User: The target is a thiamine-binding protein domain-containing protein from an Acidimicrobiia bacterium.

Target sequence: MGIVHIEFFVEPFSEGSPGPHVEAAIAAFEDLGIATDVGPFATTAAGEPERLAQAVAVMIRDATQAGATRIALRLERPGLEPPDAPARAGDE

Starting antibody Fv, numbered sequentially along each chain: VH: QVQLLQSGAELVRPGASVTLSCKASGYTFTSGIIHWVKQTPVRGLDWIGAFNPFAGKAASNQKVKGRAILTADKSSSTAYMELRSLTSEDSAVYYCTRDGGFEHDHVWGTGTTVTVSS VL: DVLMTQTPLSLPVSLGGQASISCRSSQSLNHKYRKNDLEWYLQKPGQSPKLLIYKVSNRASGVPDRFSGSGSGTDFTLKISRVETEDLGVYYCFQEFHIPLTFGGGTKLEIK

The two are predicted to dock like this:
């Protein structure tokens, strides 16, 4: 399986240092050996889908226990077109 | 090609408000954070704030707290900055710039000149 | 706020020569989960700034290898070998680590 990119954002948002819910989310990835790129507005990581699924499961459990009220995340495969490649079929 | 098209020059009076726009194209709008940066000859580049259209959240510099409102319209892929209670110190060129996270391309808009009349 | 101090403010160099620009932060940009989020930009006359270097030492796409960045913590350096006329402009460092995000004051590169 190829590498997948994930971006996540954990609420409540603080303009200062990350709270325990944000730290729990980051740790869910880092403790599984998945390096994160932590920014003040979002955190990104990359990895094999199965490993990311494990990290996401831990993040859901630990960040919510630590006070997260919303976790937003998106996943994408970098630079790949859909399997049926309709890009030349008239998509606008 | 990631592009950020900024609205045209503004001439406004002290005490008024202005809203600047930044229309994004060439990427999925929610995949990047839009930053706003002010430039003057004296101070150089000053970060105003950022809006994450995926999360729907903004952060801004304390220097403009309460005066700068950062928003976006996902349907038009356009970011907005409203700057209220203008003074002559707000006369500047304002840029929007996209941080794509994974792309490391940090595309900048062309800038909007705001002149607060004397 | 993190103060980003650039030196020198003006840097005259000969064509084909070398340039070195320093950027110092008032607080460390090195943290448990984050690497130094320090960027370098070039703004040529009449243009928007353009990214040269991200995360201290990584060249942005299309940036020639005569540009190099180094540093850690509070001290960062941009070096330019074999300076060319297209390198003229104002160089800014930028930290994306502490809110508010802050730029250095700029260094004007001049051919002399």
């Amino acid at each position: 399986m190829g590498i997948v990119h994930i971006e996540f954002f954990v609420e409540p948002f603080s303009e200062g240092s990350p709270g325990p819910h944000v730290e729990a989310a980051i740790a869910a990835f880092e403790d599984l050996g998945i390096a994160t790129d932590v920014g003040p507005f979002a955190t990104t990581a990359a990895g094999e889908p199965e490993r990311l699924a494990q990290a996401v499961a831990v993040m859901i459990r630990d960040a919510t226990q630590a006070g997260a009220t919303r976790i937003a995340l998106r996943l994408e495969r970098p630079g790949l077109e859909p399997p049926d490649a309709p890009a030349r079929a008239g998509d606008e | 090609q990631v592009q950020l098209l900024q609205s045209g020059a503004e001439l406004v009076r002290p005490g008024a408000s202005v809203t600047l726009s930044c229309k994004a194209s060439g990427y999925t709008f929610t995949s990047g954070i839009i930053h706003w940066v002010k430039q003057t000859p004296v101070r150089g580049l000053d970060w105003i704030g950022a809006f994450n259209p995926f999360a729907g959240k903004a952060a801004s510099n304390q220097k403009v707290k309460g005066r700068a409102i950062l928003t976006a319209d996902k349907s038009s892929s356009t970011a907005y900055m409203e700057l209220r209670s203008l003074t002559s110190e707000d006369s500047a060129v304002y840029y929007c710039t996209r941080d794509g996270g994974f792309e490391h391309d940090h595309v900048w808009g062309t800038g909007t000149t705001v002149t607060v009349s004397s | 706020d993190v103060l980003m101090t650039q030196t020198p403010l003006s840097l005259p160099v000969s064509l084909g020569g070398q340039a070195s620009i320093s950027c110092r932060s008032s607080q460390s940009l090195n943290h448990k989960y984050r690497k130094n989020d320090l960027e370098w930009y070039l703004q040529k006359p009449g243009q928007s700034p353009k990214l040269l270097i991200y995360k201290v030492s990584n060249r942005a796409s299309g940036v020639p290898d005569r540009f190099s960045g180094s540093g850690s913590g509070t001290d960062f350096t941009l070096k330019i070998s074999r300076v060319e006329t297209e390198d003229l402009g104002v160089y800014y460092c930028f930290q994306e680590f502490h809110i508010p995000l802050t730029f250095g004051g700029g260094t004007k590169l001049e051919i002399k």

Reply: All structures and binding effects discussed here are computed, and none has been measured.

User: What does heavy F102->I do in CDR-H3?

Reply: Predicted affinity is essentially unchanged, so the starting design remains the incumbent. The phenylalanine lies against target H5, I6 and T44. Isoleucine instead meets target D37, T44, A45 and A46, and its backbone hydrogen-bonds to D37 and T44. Meanwhile, light R34 loses its hydrogen bond to the target V38 backbone. The gains and losses may cancel.

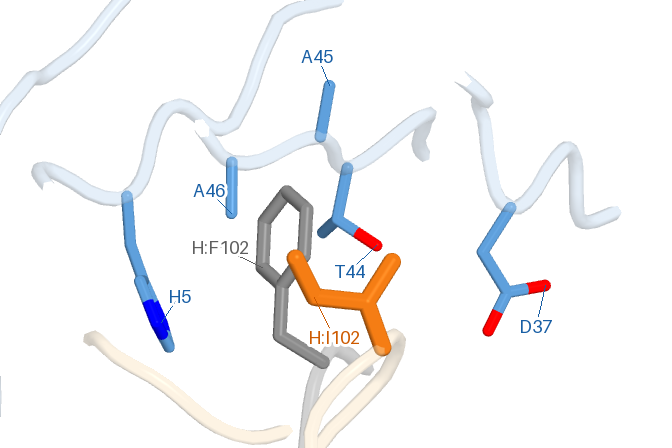
Heavy F102->I near target H5, D37 and T44, with the old binder overlaid on the new pose, the old side chain gray, the new one orange and target residues blue. In every panel, a dashed line is a polar contact in that particular model; some don't hold up in repeat predictions, and the text doesn't count them.

User: And light R34->K in CDR-L1?

Reply: It makes no real difference to predicted affinity. Arginine rests against target V38 and hydrogen-bonds to its backbone. Lysine keeps the charge and the packing without that bond, which suggests the bond adds little.

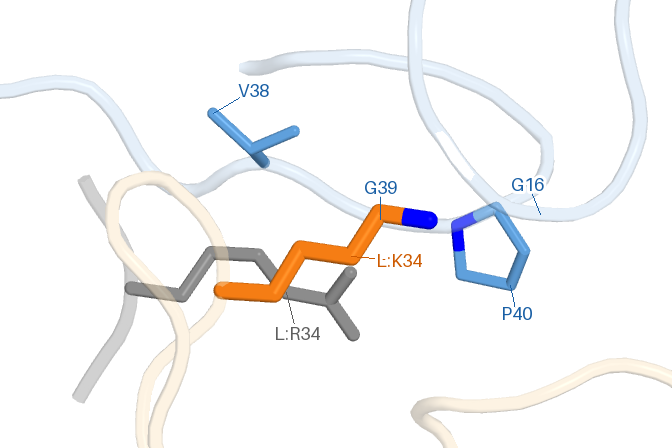
Light R34->K beside target V38, G39 and P40.

User: What about heavy A50->S in CDR-H2?

Reply: Predicted affinity holds steady. Both small side chains touch target F41, although heavy W47 in the framework loses contact with that ring in the variant. An added hydroxyl seems tolerable but finds no partner on the target.

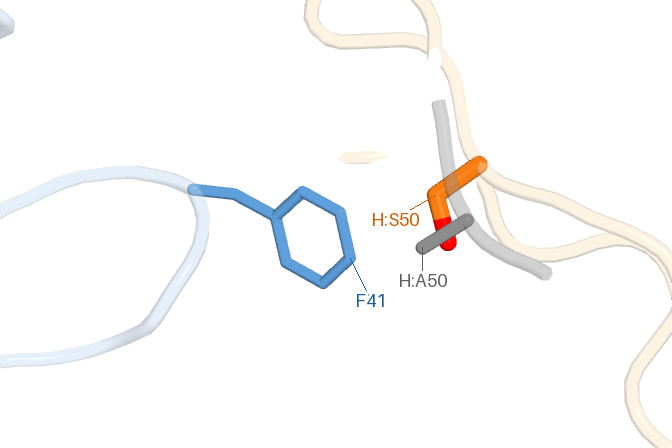
Heavy A50->S next to target F41.

User: How does heavy G101->L in CDR-H3 fare?

Reply: Predicted affinity increases, and this variant becomes the incumbent. Glycine has no lasting contact with the target, whereas leucine reaches target E7, A42 and T44. Heavy F54 also picks up target E7. Filling unused space with a nonpolar side chain probably outweighs the losses, which include heavy A59's contact with target F41 and the light R34 hydrogen bond.

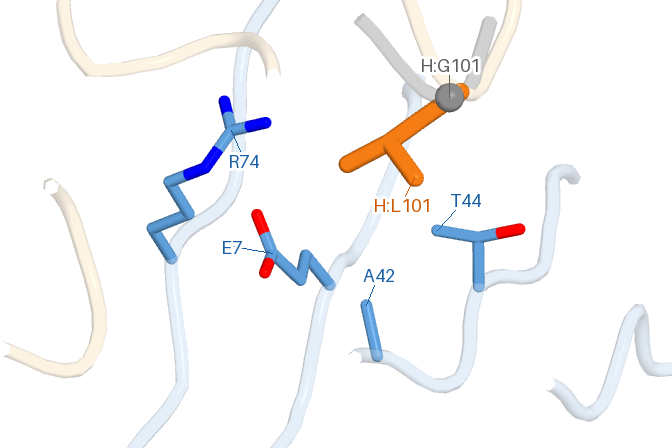
Heavy G101->L among target E7, A42, T44 and R74.

User: What happens with heavy F54->Y in CDR-H2?

Reply: There is a large decrease in predicted affinity, so the incumbent keeps phenylalanine. That ring sits against target strand residues E7, A72, L73 and R74. Tyrosine loses E7, retains the others and hydrogen-bonds to the L73 backbone. These contacts alone hardly explain such a drop. The hydroxyl may crowd the site, or cost more to strip of water than its bond repays.

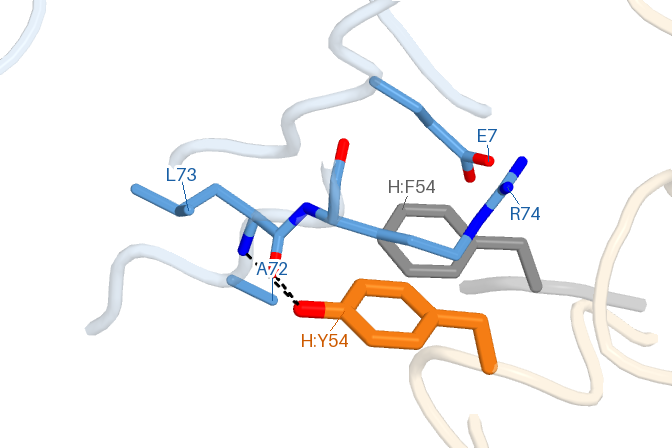
Heavy F54->Y with target E7, A72, L73 and R74.

User: And heavy S31->G in CDR-H1?

Reply: Predicted affinity stays about level with the incumbent's. Serine only grazes target R74 and E76, and glycine still grazes R74. The backbone of neighboring heavy T30 gains a hydrogen bond to R74, so the serine side chain appears dispensable.

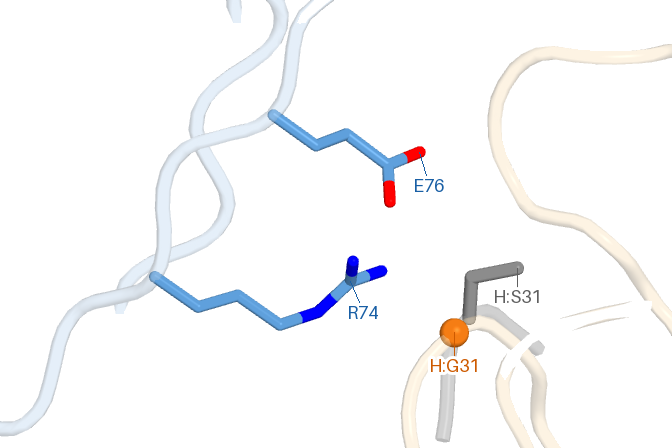
Heavy S31->G near target R74 and E76.

User: What does heavy N52->M do in CDR-H2?

Reply: It increases predicted affinity, giving a new incumbent that also carries heavy L101. Asparagine hydrogen-bonds to target E7 and the F41 backbone. Methionine gives up those bonds and settles against target F9 and F41, while heavy F54 extends its contacts to target F8, F9 and A42. A few contacts lapse, including heavy H35 with target F41. A flexible, nonpolar side chain likely suits this aromatic patch better than an amide.

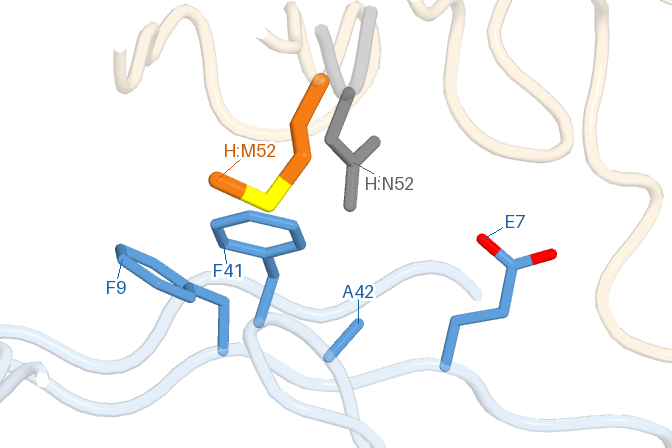
Heavy N52->M with target E7, F9, F41 and A42.

User: How about light E96->D in CDR-L3?

Reply: No appreciable change in affinity is predicted. Either acid just brushes target P40, so shortening the side chain has little to disturb.

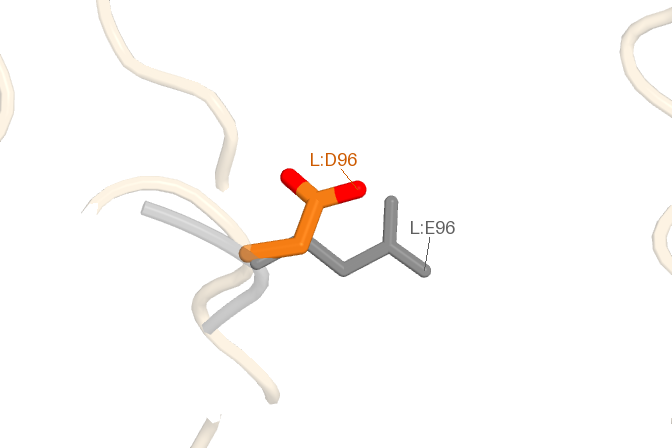
Light E96->D, with no target residue near enough to be drawn.

User: And light H98->Q, in the same loop?

Reply: The variant and the incumbent are about equal in predicted affinity. Histidine makes no persistent target contact, and glutamine only skims target E15, apparently too lightly to matter.

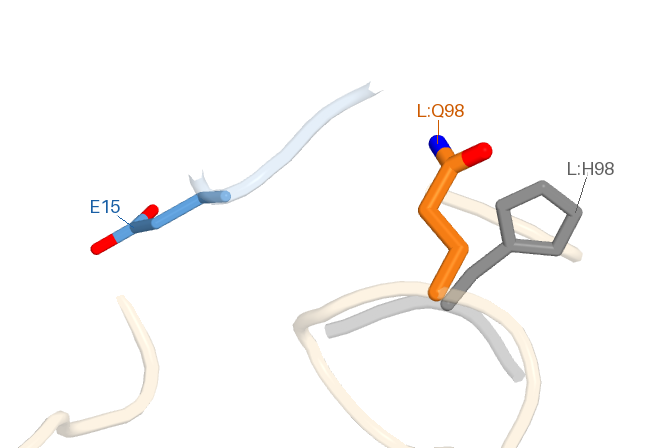
Light H98->Q near target E15.

User: What comes of heavy G32->S in CDR-H1?

Reply: Predicted affinity decreases, and glycine stays. It lies just within reach of target E7, while serine makes no stable contact. Heavy I33 trades target F41 for F9, and heavy F54 loses target E7 and F8. New contacts, such as heavy M52 with target F13, do not compensate. Glycine may allow a backbone shape or close approach that positions its neighbors.

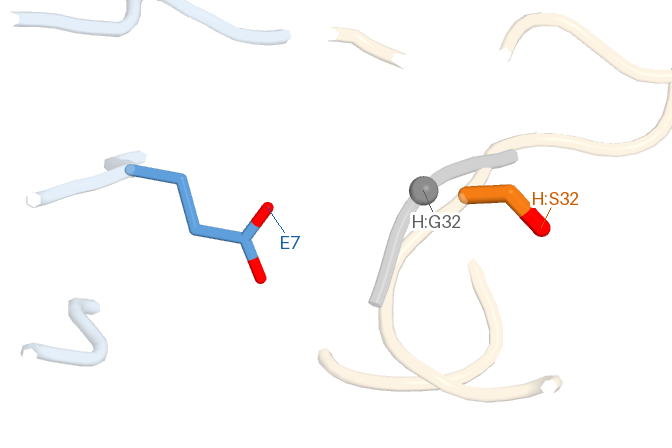
Heavy G32->S near target E7.

User: What about heavy H104->N in CDR-H3?

Reply: This leaves predicted affinity about where it is. Histidine has only a glancing contact with target D37 and asparagine has none that persists, so the position looks peripheral.

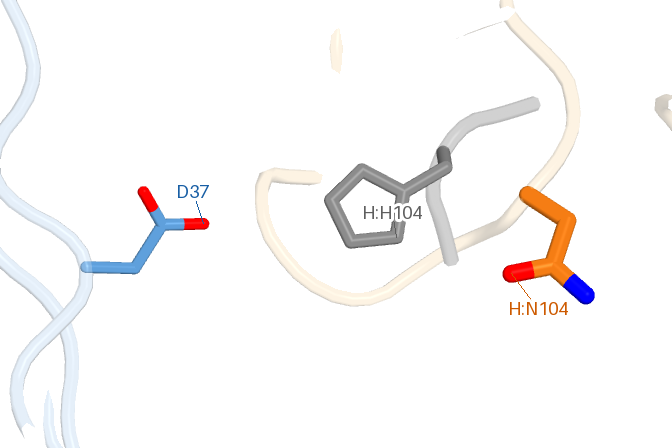
Heavy H104->N near target D37.

User: And light K55->R in CDR-L2?

Reply: The substitution is neutral for predicted affinity. Lysine and arginine each form a salt bridge with target D37, so either positive side chain seems to serve.

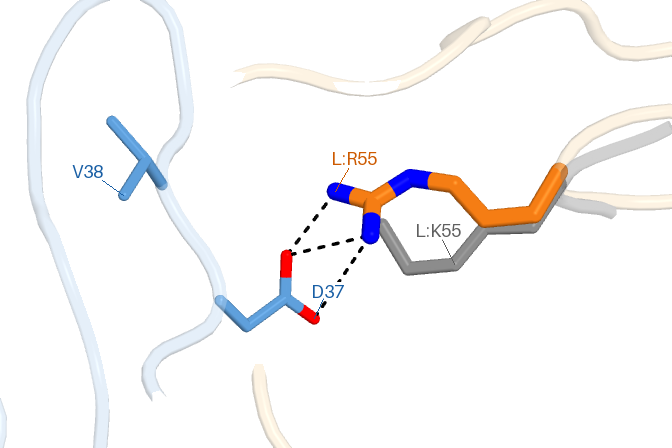
Light K55->R with target D37 and V38.

User: How does heavy F102->W in CDR-H3 compare?

Reply: Predicted affinity hardly moves, and the incumbent stands. Phenylalanine now covers target H5, I6, E7, T44 and A45. Tryptophan exchanges I6 for A46 and hydrogen-bonds to E7, but heavy F54 loses target E7, F8 and A42. The larger ring may gain only as much as it costs nearby. Together with the isoleucine variant, this suggests the site accepts several hydrophobic shapes.

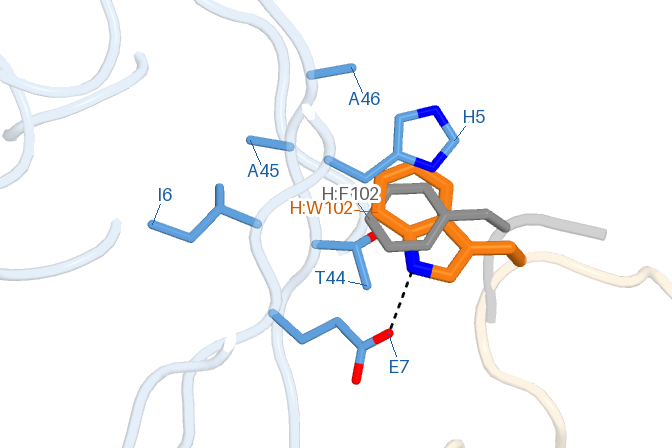
Heavy F102->W among target H5, I6, E7, T44, A45 and A46.

User: What does heavy Y27->K do in CDR-H1?

Reply: It decreases predicted affinity and is not kept. Tyrosine makes only faint contact with target P82, and lysine has no sustained contact. The antibody also sits differently on the target: heavy F54 loses target A42 and heavy F102 loses target A45, while light H31 gains a hydrogen bond to target E23. An aromatic residue here often supports the CDR-H1 fold, so the effect may be indirect.

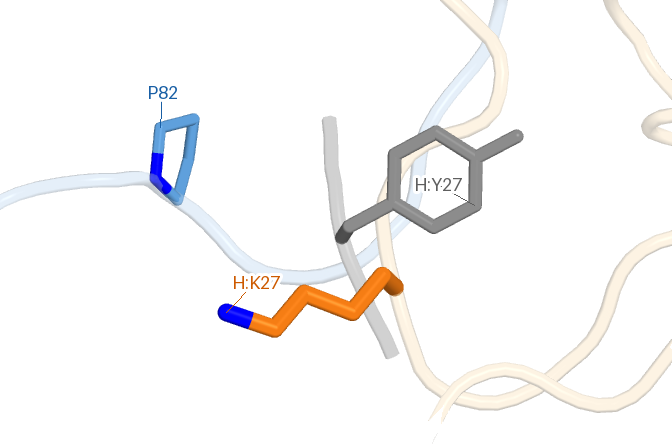
Heavy Y27->K near target P82.

User: And heavy I33->P, in the same loop?

Reply: A decrease in affinity is predicted, so isoleucine is retained. It presses against target F41, whereas proline makes no consistent target contact, and heavy F102 loses target E7 as well. Proline probably both removes useful nonpolar contact and constrains the backbone.

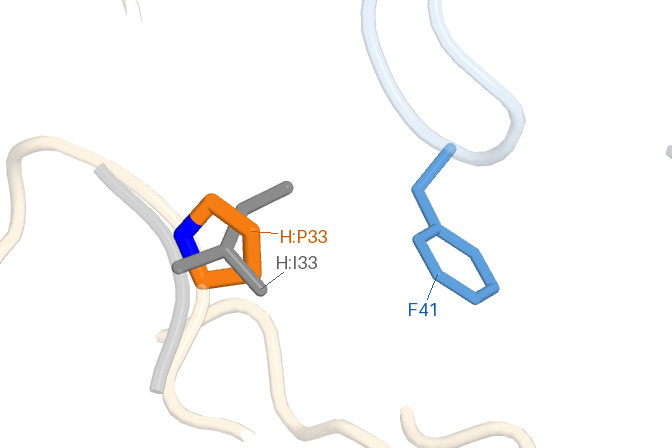
Heavy I33->P next to target F41.

User: Which design is best overall?

Reply: It is the incumbent carrying heavy G101->L + heavy N52->M. Its predicted affinity shows a large increase over the starting design, though confidence in the modelled interface is only moderate.

Final sequence: VH: QVQLLQSGAELVRPGASVTLSCKASGYTFTSGIIHWVKQTPVRGLDWIGAFMPFAGKAASNQKVKGRAILTADKSSSTAYMELRSLTSEDSAVYYCTRDGLFEHDHVWGTGTTVTVSS VL: DVLMTQTPLSLPVSLGGQASISCRSSQSLNHKYRKNDLEWYLQKPGQSPKLLIYKVSNRASGVPDRFSGSGSGTDFTLKISRVETEDLGVYYCFQEFHIPLTFGGGTKLEIK

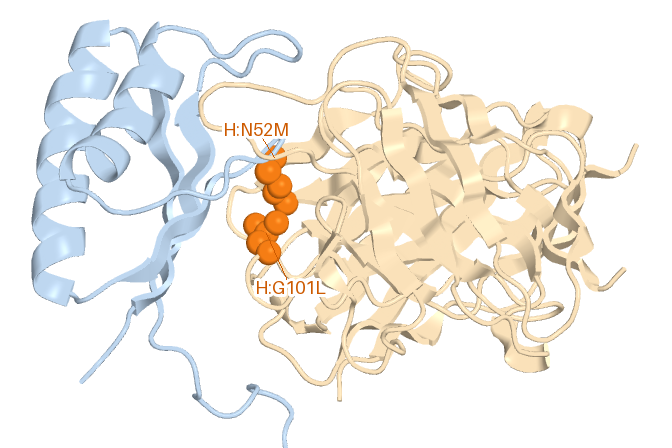
The whole final complex, with the target pale blue, the binder pale orange and side chains that differ from the start shown as orange spheres.

User: What does this target want from a binder?

Reply: The predictions favor nonpolar coverage of its strands and the loop around F41. Target F41 is surrounded by heavy I33, W47, A50, M52 and A59 and light I99, with the methionine also reaching target F9. Heavy 54 favors phenylalanine against target residues E7 to F9 and A72 to R74. Heavy 101 favors leucine over glycine beside target E7 and T44, while heavy 102 accepts phenylalanine, isoleucine or tryptophan.

At the edges, heavy K57 pairs with target E11, and either lysine or arginine at light 55 pairs with target D37. Conservative substitutions at lightly engaged positions have little predicted effect.

The predictions argue most strongly against tyrosine at heavy 54, and also against serine at heavy 32, lysine at heavy 27 and proline at heavy 33. They favor preserving heavy Y27, G32 and I33 and filling space beside the target's hydrophobic residues over simply adding hydrogen bonds.